# A helical minibinder against a YciI family protein

This site asks a binder to cover a broad patch of phenylalanine and methionine while accommodating the acidic side chains and exposed backbone around it. The target is a YciI family protein from Alphaproteobacteria, and the binder has 93 residues in four helices. All structures and binding outcomes here are computed predictions, with no experiment behind them.

Target sequence: MKYMILLYAEPDRNPTPGTPEFDTMMAEFFNLDARMKDRATVIAGEGLLGAETATTVRQRDGHVVTLDGPFAETREHLGGFYLIEAATLEDAQAFAAAVPVARYGAVEVRPVEVFE

Starting binder: MKRKELRELAKKYYKKISKIIVEAELNPELPWNYFFSGMMIFIEMLRLLNEYDPEKANEVYERFSKFSRKTSDIEELLKEFLKLIGELIEYFK

In silico complex, binder last:
Amino acid sequence: MKYMILLYAEPDRNPTPGTPEFDTMMAEFFNLDARMKDRATVIAGEGLLGAETATTVRQRDGHVVTLDGPFAETREHLGGFYLIEAATLEDAQAFAAAVPVARYGAVEVRPVEVFE
Amino acid sequence: MKRKELRELAKKYYKKISKIIVEAELNPELPWNYFFSGMMIFIEMLRLLNEYDPEKANEVYERFSKFSRKTSDIEELLKEFLKLIGELIEYFK
């Protein structure tokens, strides 16, 4: 089953370059596939530009409205994602917990709709 | 993945990180957002390289790790991602 793994960064909690915490974060991202190979397969992953580059588009009563910024106003900003294949929700949650952002922000697990 | 396909992805990722550097220079108060985006691209490149040539992937990672201990400047780290991916474009040639 496919899951979206949404990485929400919290600006004030990120590890500082040049510290052991930063080195650990980088290593955990680098080896994430290998560490989690028995739980999930990474199909795709991308980093997103900052939330300040987002636009939100709506259409209401036949009118298109475009607003600067993301749809949701939160402290944590969507900074990246993975698309994974995992056998169970528990495996997808274990993958999410292994993403370093889980310590410095939040990682959302969202099942992808399966159409029969 | 074939060497030719990896070279085209490296070129694509090089362009993406080049744009991120420009945006970071225009927005110096938000450097971590741009670092995170660039890091995700760099890590994806290394993931694909690791499937093709694990020794090269480890070499590139260790070169970044060593560089990152010399600076806390996000723009310098983004430029190092760009440099290393640029070298991979030649490596896949």

Binder helix 2 runs across target Phe22, Met26, Phe29 and Phe30, with the other helices contributing at its sides. Each variant changes the parent, meaning the best binder so far.

## Helix 2 and the central hydrophobic surface

W32K+F36Y+S37Q changes the start of helix 2. Binder Trp32 touches target Asn14, Pro15, Phe22 and Met25; Phe36 reaches target Leu7, Phe29, Gly79 and Val101; and Ser37 hydrogen-bonds to the target's Leu48 backbone. Next to the parent, this variant is predicted to bind worse. The new residues hydrogen-bond to target loops, but binder Met40 loses target Leu7, Glu46 and Tyr82. The polar contacts may not repay the lost packing.

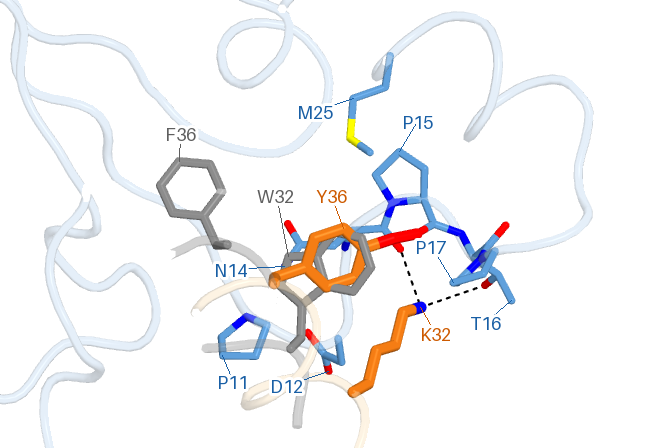
F36Y and W32K near target Asn14, Pro15 and Met25, with old side chains gray, new ones orange and target residues blue. These views use one predicted model apiece and draw its polar contacts as dashes; only those that persist from model to model count as bonds in the text.

F36Y+L46I+L77R combines the same tyrosine with changes at binder Leu46, on target Phe30, and binder Leu77, on target Pro17. The model suggests that affinity ends up far lower. The binder cannot be placed reliably, so there are no new contacts to explain the drop.

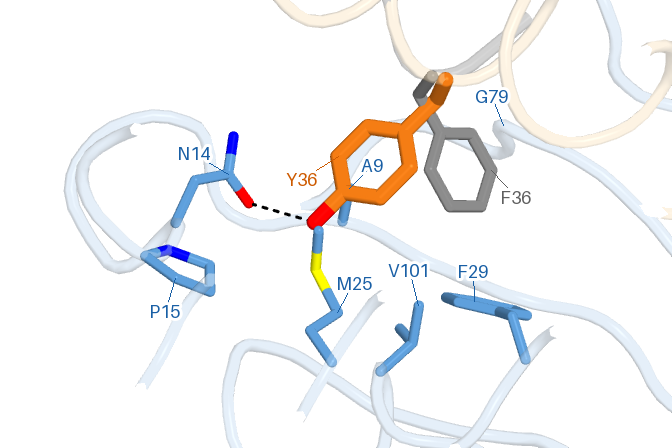
F36Y with target Asn14, Met25, Phe29 and Val101.

Y61W+F64W+S68K alters helix 3, where Tyr61 covers target Met26, Ala27 and Phe30, Phe64 meets target Met26, and Ser68 lies near target Asp23. If these changes are made, the binder is expected to bind worse. Binder Lys68 gains a salt bridge to that aspartate, but Trp61 lacks the tyrosine's hydrogen bond to the target's Ala27 backbone. The larger rings reach no new partners and may simply add bulk.

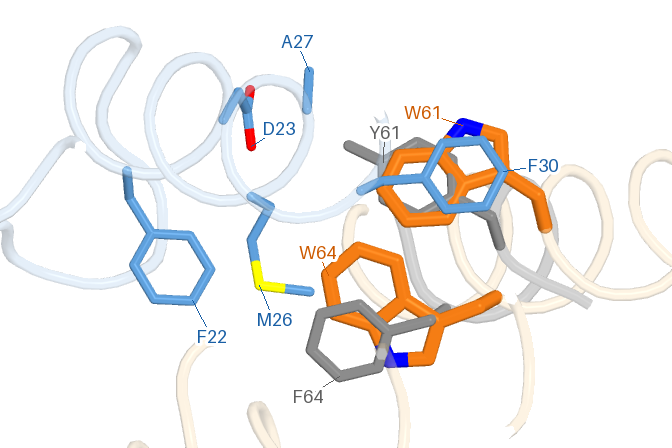
Y61W and F64W beside target Met26, Ala27 and Phe30.

F36Y+M39F+E51K changes binder Phe36 along with Met39, which lies on target Met26 and Phe29, and Glu51, which sits close to target Asp33. I'd call this a predicted winner, and it becomes the parent. The binder shifts, setting Tyr36 against target Asn14, Phe39 across target Phe22, Met25, Met26 and Phe29, and Lys51 against target Asp33. Binder Lys12 and Tyr13 also engage target Glu46. Broader aromatic packing and relief of charge repulsion are plausible causes, though their shares cannot be separated.

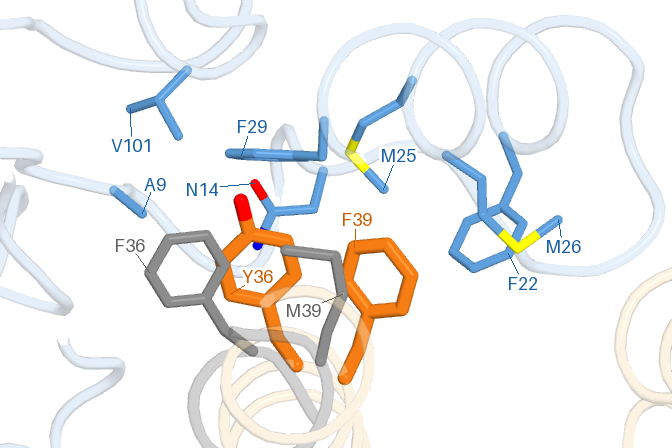
F36Y and M39F with target Asn14, Phe22, Met25, Met26 and Phe29.

F39L+M40Q replaces that new phenylalanine and binder Met40, which now rests on target Phe29. Introducing the pair sharply lowers predicted affinity. Binder Leu39 keeps only target Phe22 and Met26, and Gln40 moves to target Gly47. Both leave target Phe29, which probably weakens the hydrophobic center.

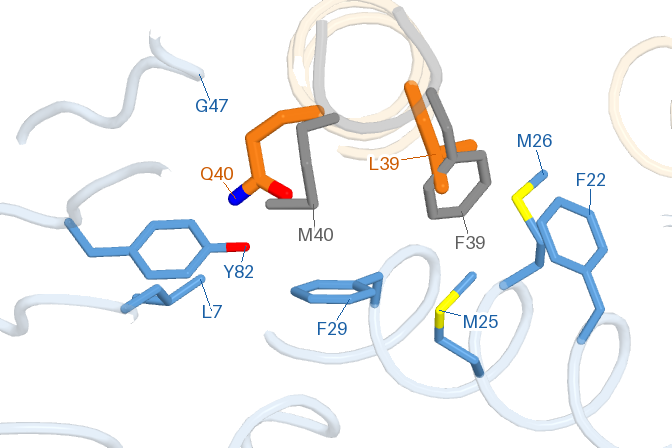
F39L and M40Q among target Phe22, Met26, Phe29 and Gly47.

## The acidic rim and the flanks of the patch

L48K+S68T changes binder Leu48, which has no lasting target contact, and Ser68, which grazes target Pro17 and Gly18. This variant and the parent are predicted to bind about equally well, so the parent stays. Binder Lys48 pairs with target Glu46 and hydrogen-bonds to the Gly45 backbone, while binder Thr68 settles on target Pro17. The polar gains may only offset the cost of displacing water.

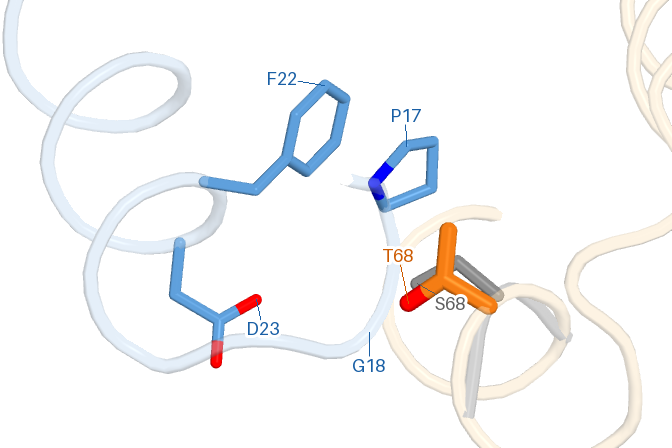
S68T beside target Pro17 and Gly18.

I43F+L77W enlarges binder Ile43, on target Phe29, and binder Leu77, on target Pro17. The model puts affinity far below the parent's. Binder Phe43 adds target Met26 and Phe30, and Trp77 adds target Phe22, but helix 3 loses contacts, including the salt bridge from its Arg69 to target Asp23. The large rings may crowd that helix out of place.

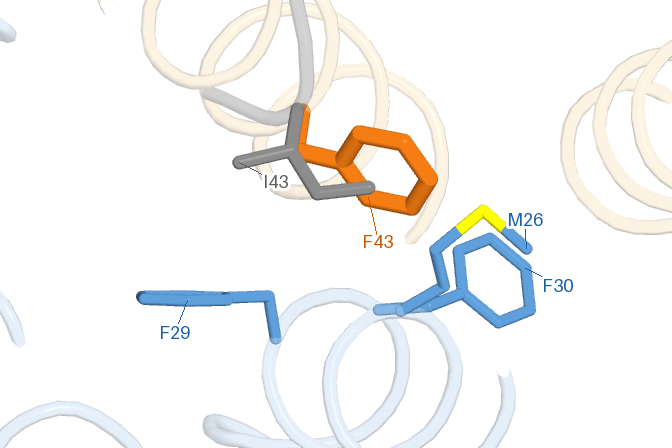
I43F with target Met26, Phe29 and Phe30.

K12E+I41V reverses the charge of binder Lys12, salt-bridged to target Glu46, and shortens binder Ile41, on target Gly47. With these changes, the binder is expected to bind about as well as before, and neither is kept. Binder Glu12 now faces a like charge, and Val41 hardly reaches the glycine. These contacts appear to contribute little.

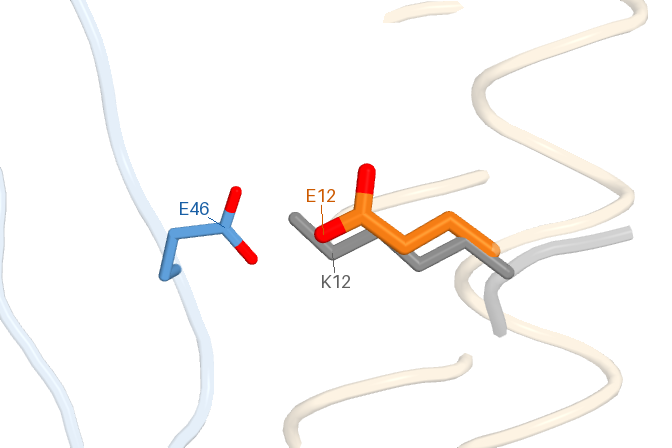
K12E opposite target Glu46.

F64Y+L77I changes binder Phe64, on target Phe22 and Met26, and binder Leu77, on target Pro17. I'd call the pair a loser for predicted binding. Both new residues keep the same partners, but the bridge from binder Arg69 to target Asp23 disappears, as does binder Asn58's contact with target Phe30. Small differences in shape may disturb how helix 3 sits.

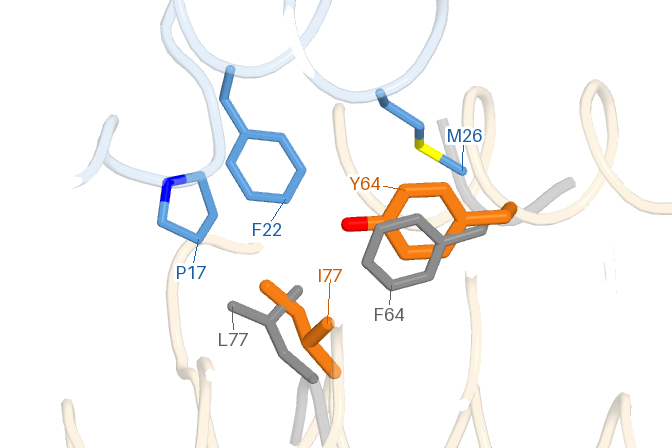
F64Y and L77I near target Pro17, Phe22 and Met26.

N50L+F64Y repeats the tyrosine and replaces binder Asn50, which touches target Phe30 and hydrogen-bonds to its backbone. Introducing them leaves computed affinity about level, and the parent stays. Binder Leu50 retains the contact without the hydrogen bond, while Tyr64 draws back from the target. A new backbone hydrogen bond between binder Ser68 and target Gly18 may compensate.

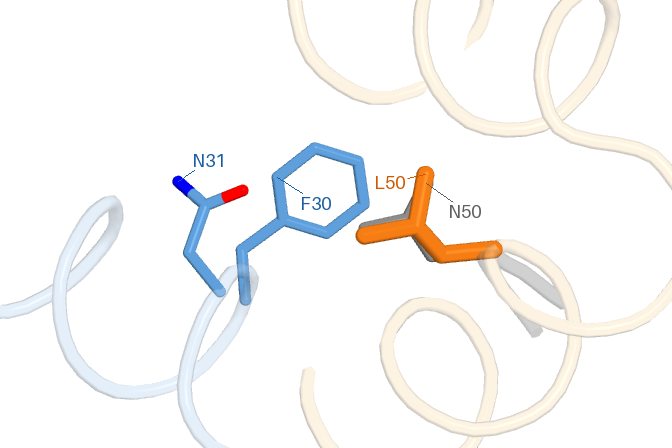
N50L beside target Phe30 and Asn31.

## Helix 2 along the target's strands

Y36L+I43E changes binder Tyr36, against target Asn14, and binder Ile43, against target Phe29. Compared with the parent, the variant is predicted to bind far worse. The binder shifts, with Leu36 on target Gly79 and Val101 and Glu43 hydrogen-bonded to target Tyr82. Binder Glu23 also approaches target Glu52. A carboxylate in the hydrophobic center is probably costly, although the leucine may share responsibility.

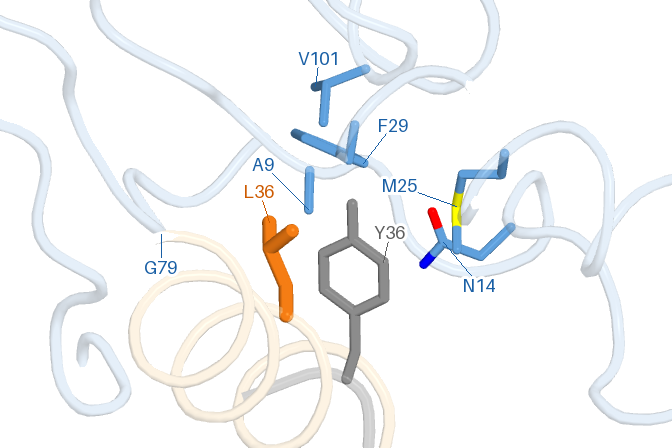
Y36L with target Asn14, Gly79 and Val101.

S37E+E44N+S68T changes binder Ser37, which skims target Leu48 through Gly50, Glu44, which meets target Gly45, and Ser68, near target Pro17. The model leaves affinity roughly where it was, so nothing carries forward. Binder Glu37 and Asn44 hydrogen-bond to the target backbone, and Thr68 meets the proline. These gains may be cancelled by binder Glu37's closeness to target Glu52 and by binder Arg47 leaving target Val42 and Tyr82.

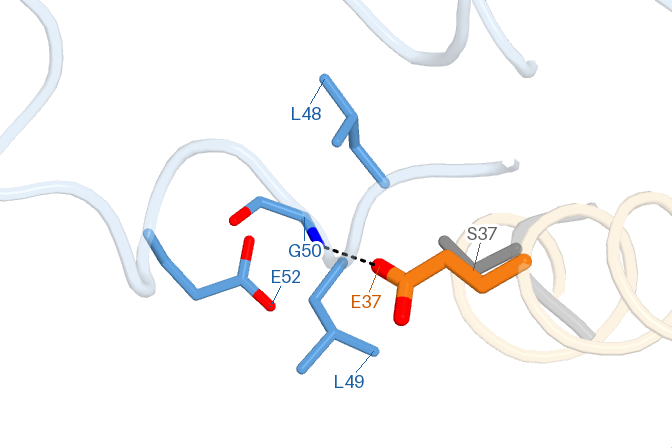
S37E beside target Leu49, Gly50 and Glu52.

F39L+R47K+Y61N changes binder Phe39 in the central patch, Tyr61 over target Met26, Ala27 and Phe30, and Arg47, which bridges to target Asp33 and touches target Val42 and Tyr82. If all three are made, predicted binding is much weaker. The pose moves, binder Leu39 loses target Met25 and Phe29, and binder Asn61 almost leaves the interface. Binder Lys47 keeps the salt bridge but trades the strand contacts for target Phe30. Lost packing is the likely cost.

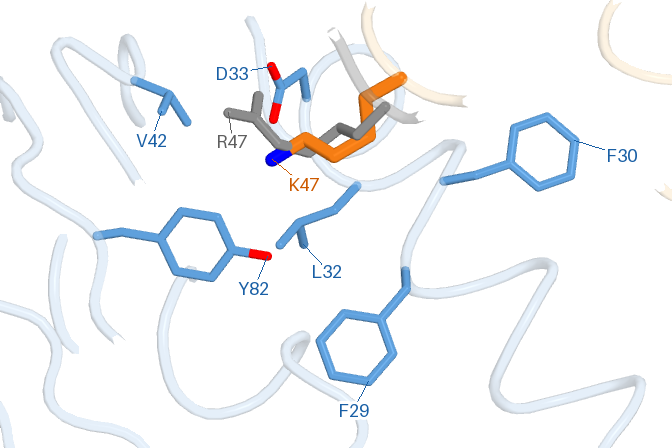
R47K with target Phe30, Asp33, Val42 and Tyr82.

## Helix 1 and the perimeter

K19F+S68T changes two binder residues that only brush the target, Lys19 at target Leu49 and Ser68 at target Pro17 and Gly18. I'd call this a winner for predicted binding, and it becomes the parent. Binder Phe19 lies on target Leu49 and Thr53, Thr68 meets target Pro17, and Lys16 gains a hydrogen bond to the target's Gly47 backbone. Added nonpolar contact probably helps. Earlier S68T variants are neutral, which hints at a role for the phenylalanine, but neither change is tested alone.

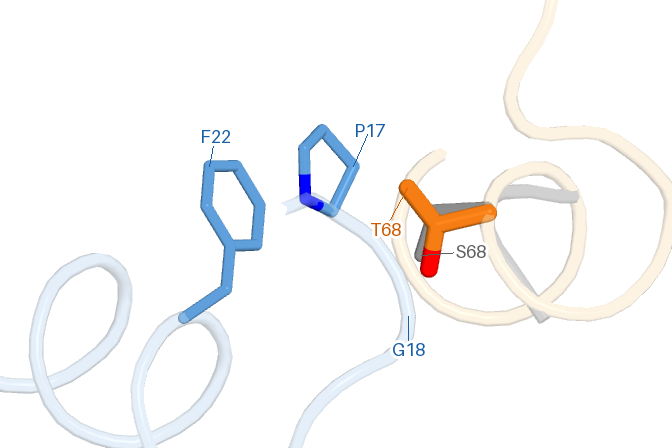
S68T with target Pro17, Gly18 and Phe22.

Y13F+R47K+K51R makes conservative changes at binder Tyr13, hydrogen-bonded to target Glu46, and at Arg47 and Lys51, both salt-bridged to target Asp33. Introducing them greatly lowers modelled affinity. Binder Phe13 disengages, Arg51 scarcely reaches the aspartate, and Lys47 again keeps its bridge but loses target Val42 and Tyr82. Preserving charge is apparently not enough when shape and hydrogen bonding change.

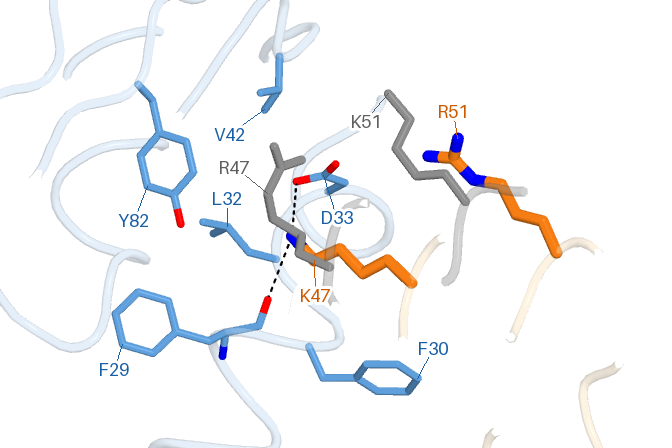
R47K and K51R around target Asp33, Val42 and Tyr82.

E44D+L46S+T68M changes binder Glu44, Leu46 and Thr68, which touch target Gly45, Phe30 and Pro17 respectively. The model suggests a large fall in affinity. Binder Asp44 nearly loses contact, Ser46 stays on target Phe30, and Met68 extends to target Phe22 and Met26. Binder Phe19 also loses target Thr53. Serine may cover the ring poorly, or methionine may crowd the interface.

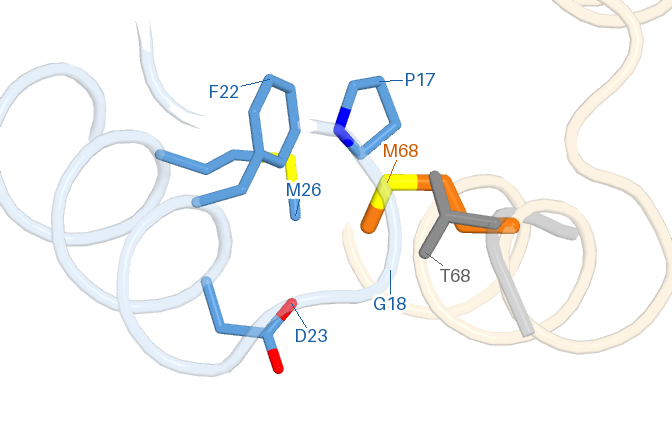
T68M near target Pro17, Phe22 and Met26.

## The interface as a whole

The best design carries K19F+F36Y+M39F+E51K+S68T. It is predicted to bind far better than the starting binder, with a confidently modelled interface.

Final binder: MKRKELRELAKKYYKKISFIIVEAELNPELPWNYFYSGFMIFIEMLRLLNKYDPEKANEVYERFSKFTRKTSDIEELLKEFLKLIGELIEYFK

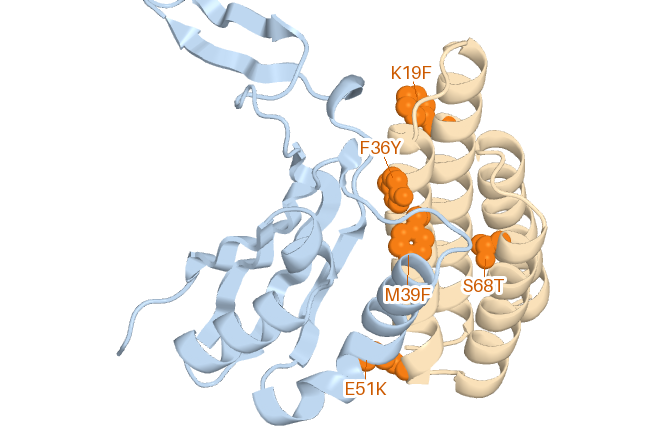
The final complex, with the target pale blue, the binder pale orange and side chains that differ from the start as orange spheres.

The predictions favor a closely fitted hydrophobic center over target Phe22, Met25, Met26, Phe29 and Phe30. The binder supplies an aromatic ring at 39, aliphatic side chains at 40, 43 and 46, and Tyr61 and Phe64 alongside. Binder Tyr36 hydrogen-bonds to the backbone of target Asn14 and Pro15, although it also appears in losing variants and its value may depend on its neighbors.

Around that center, they favor binder Arg47 and Lys51 facing target Asp33, with the arginine also reaching the target's strands, and binder Arg69 paired with target Asp23. At the edges, they favor binder Phe19 on target Leu49, and modestly sized Thr68 and Leu77 on target Pro17. Charge near target Glu46 seems to matter less.

The predictions argue against polar or smaller replacements in the center, and against extra bulk at binder positions 43, 68 and 77, even when it adds contacts. Every variant combines changes, so each preference for a single position remains an inference.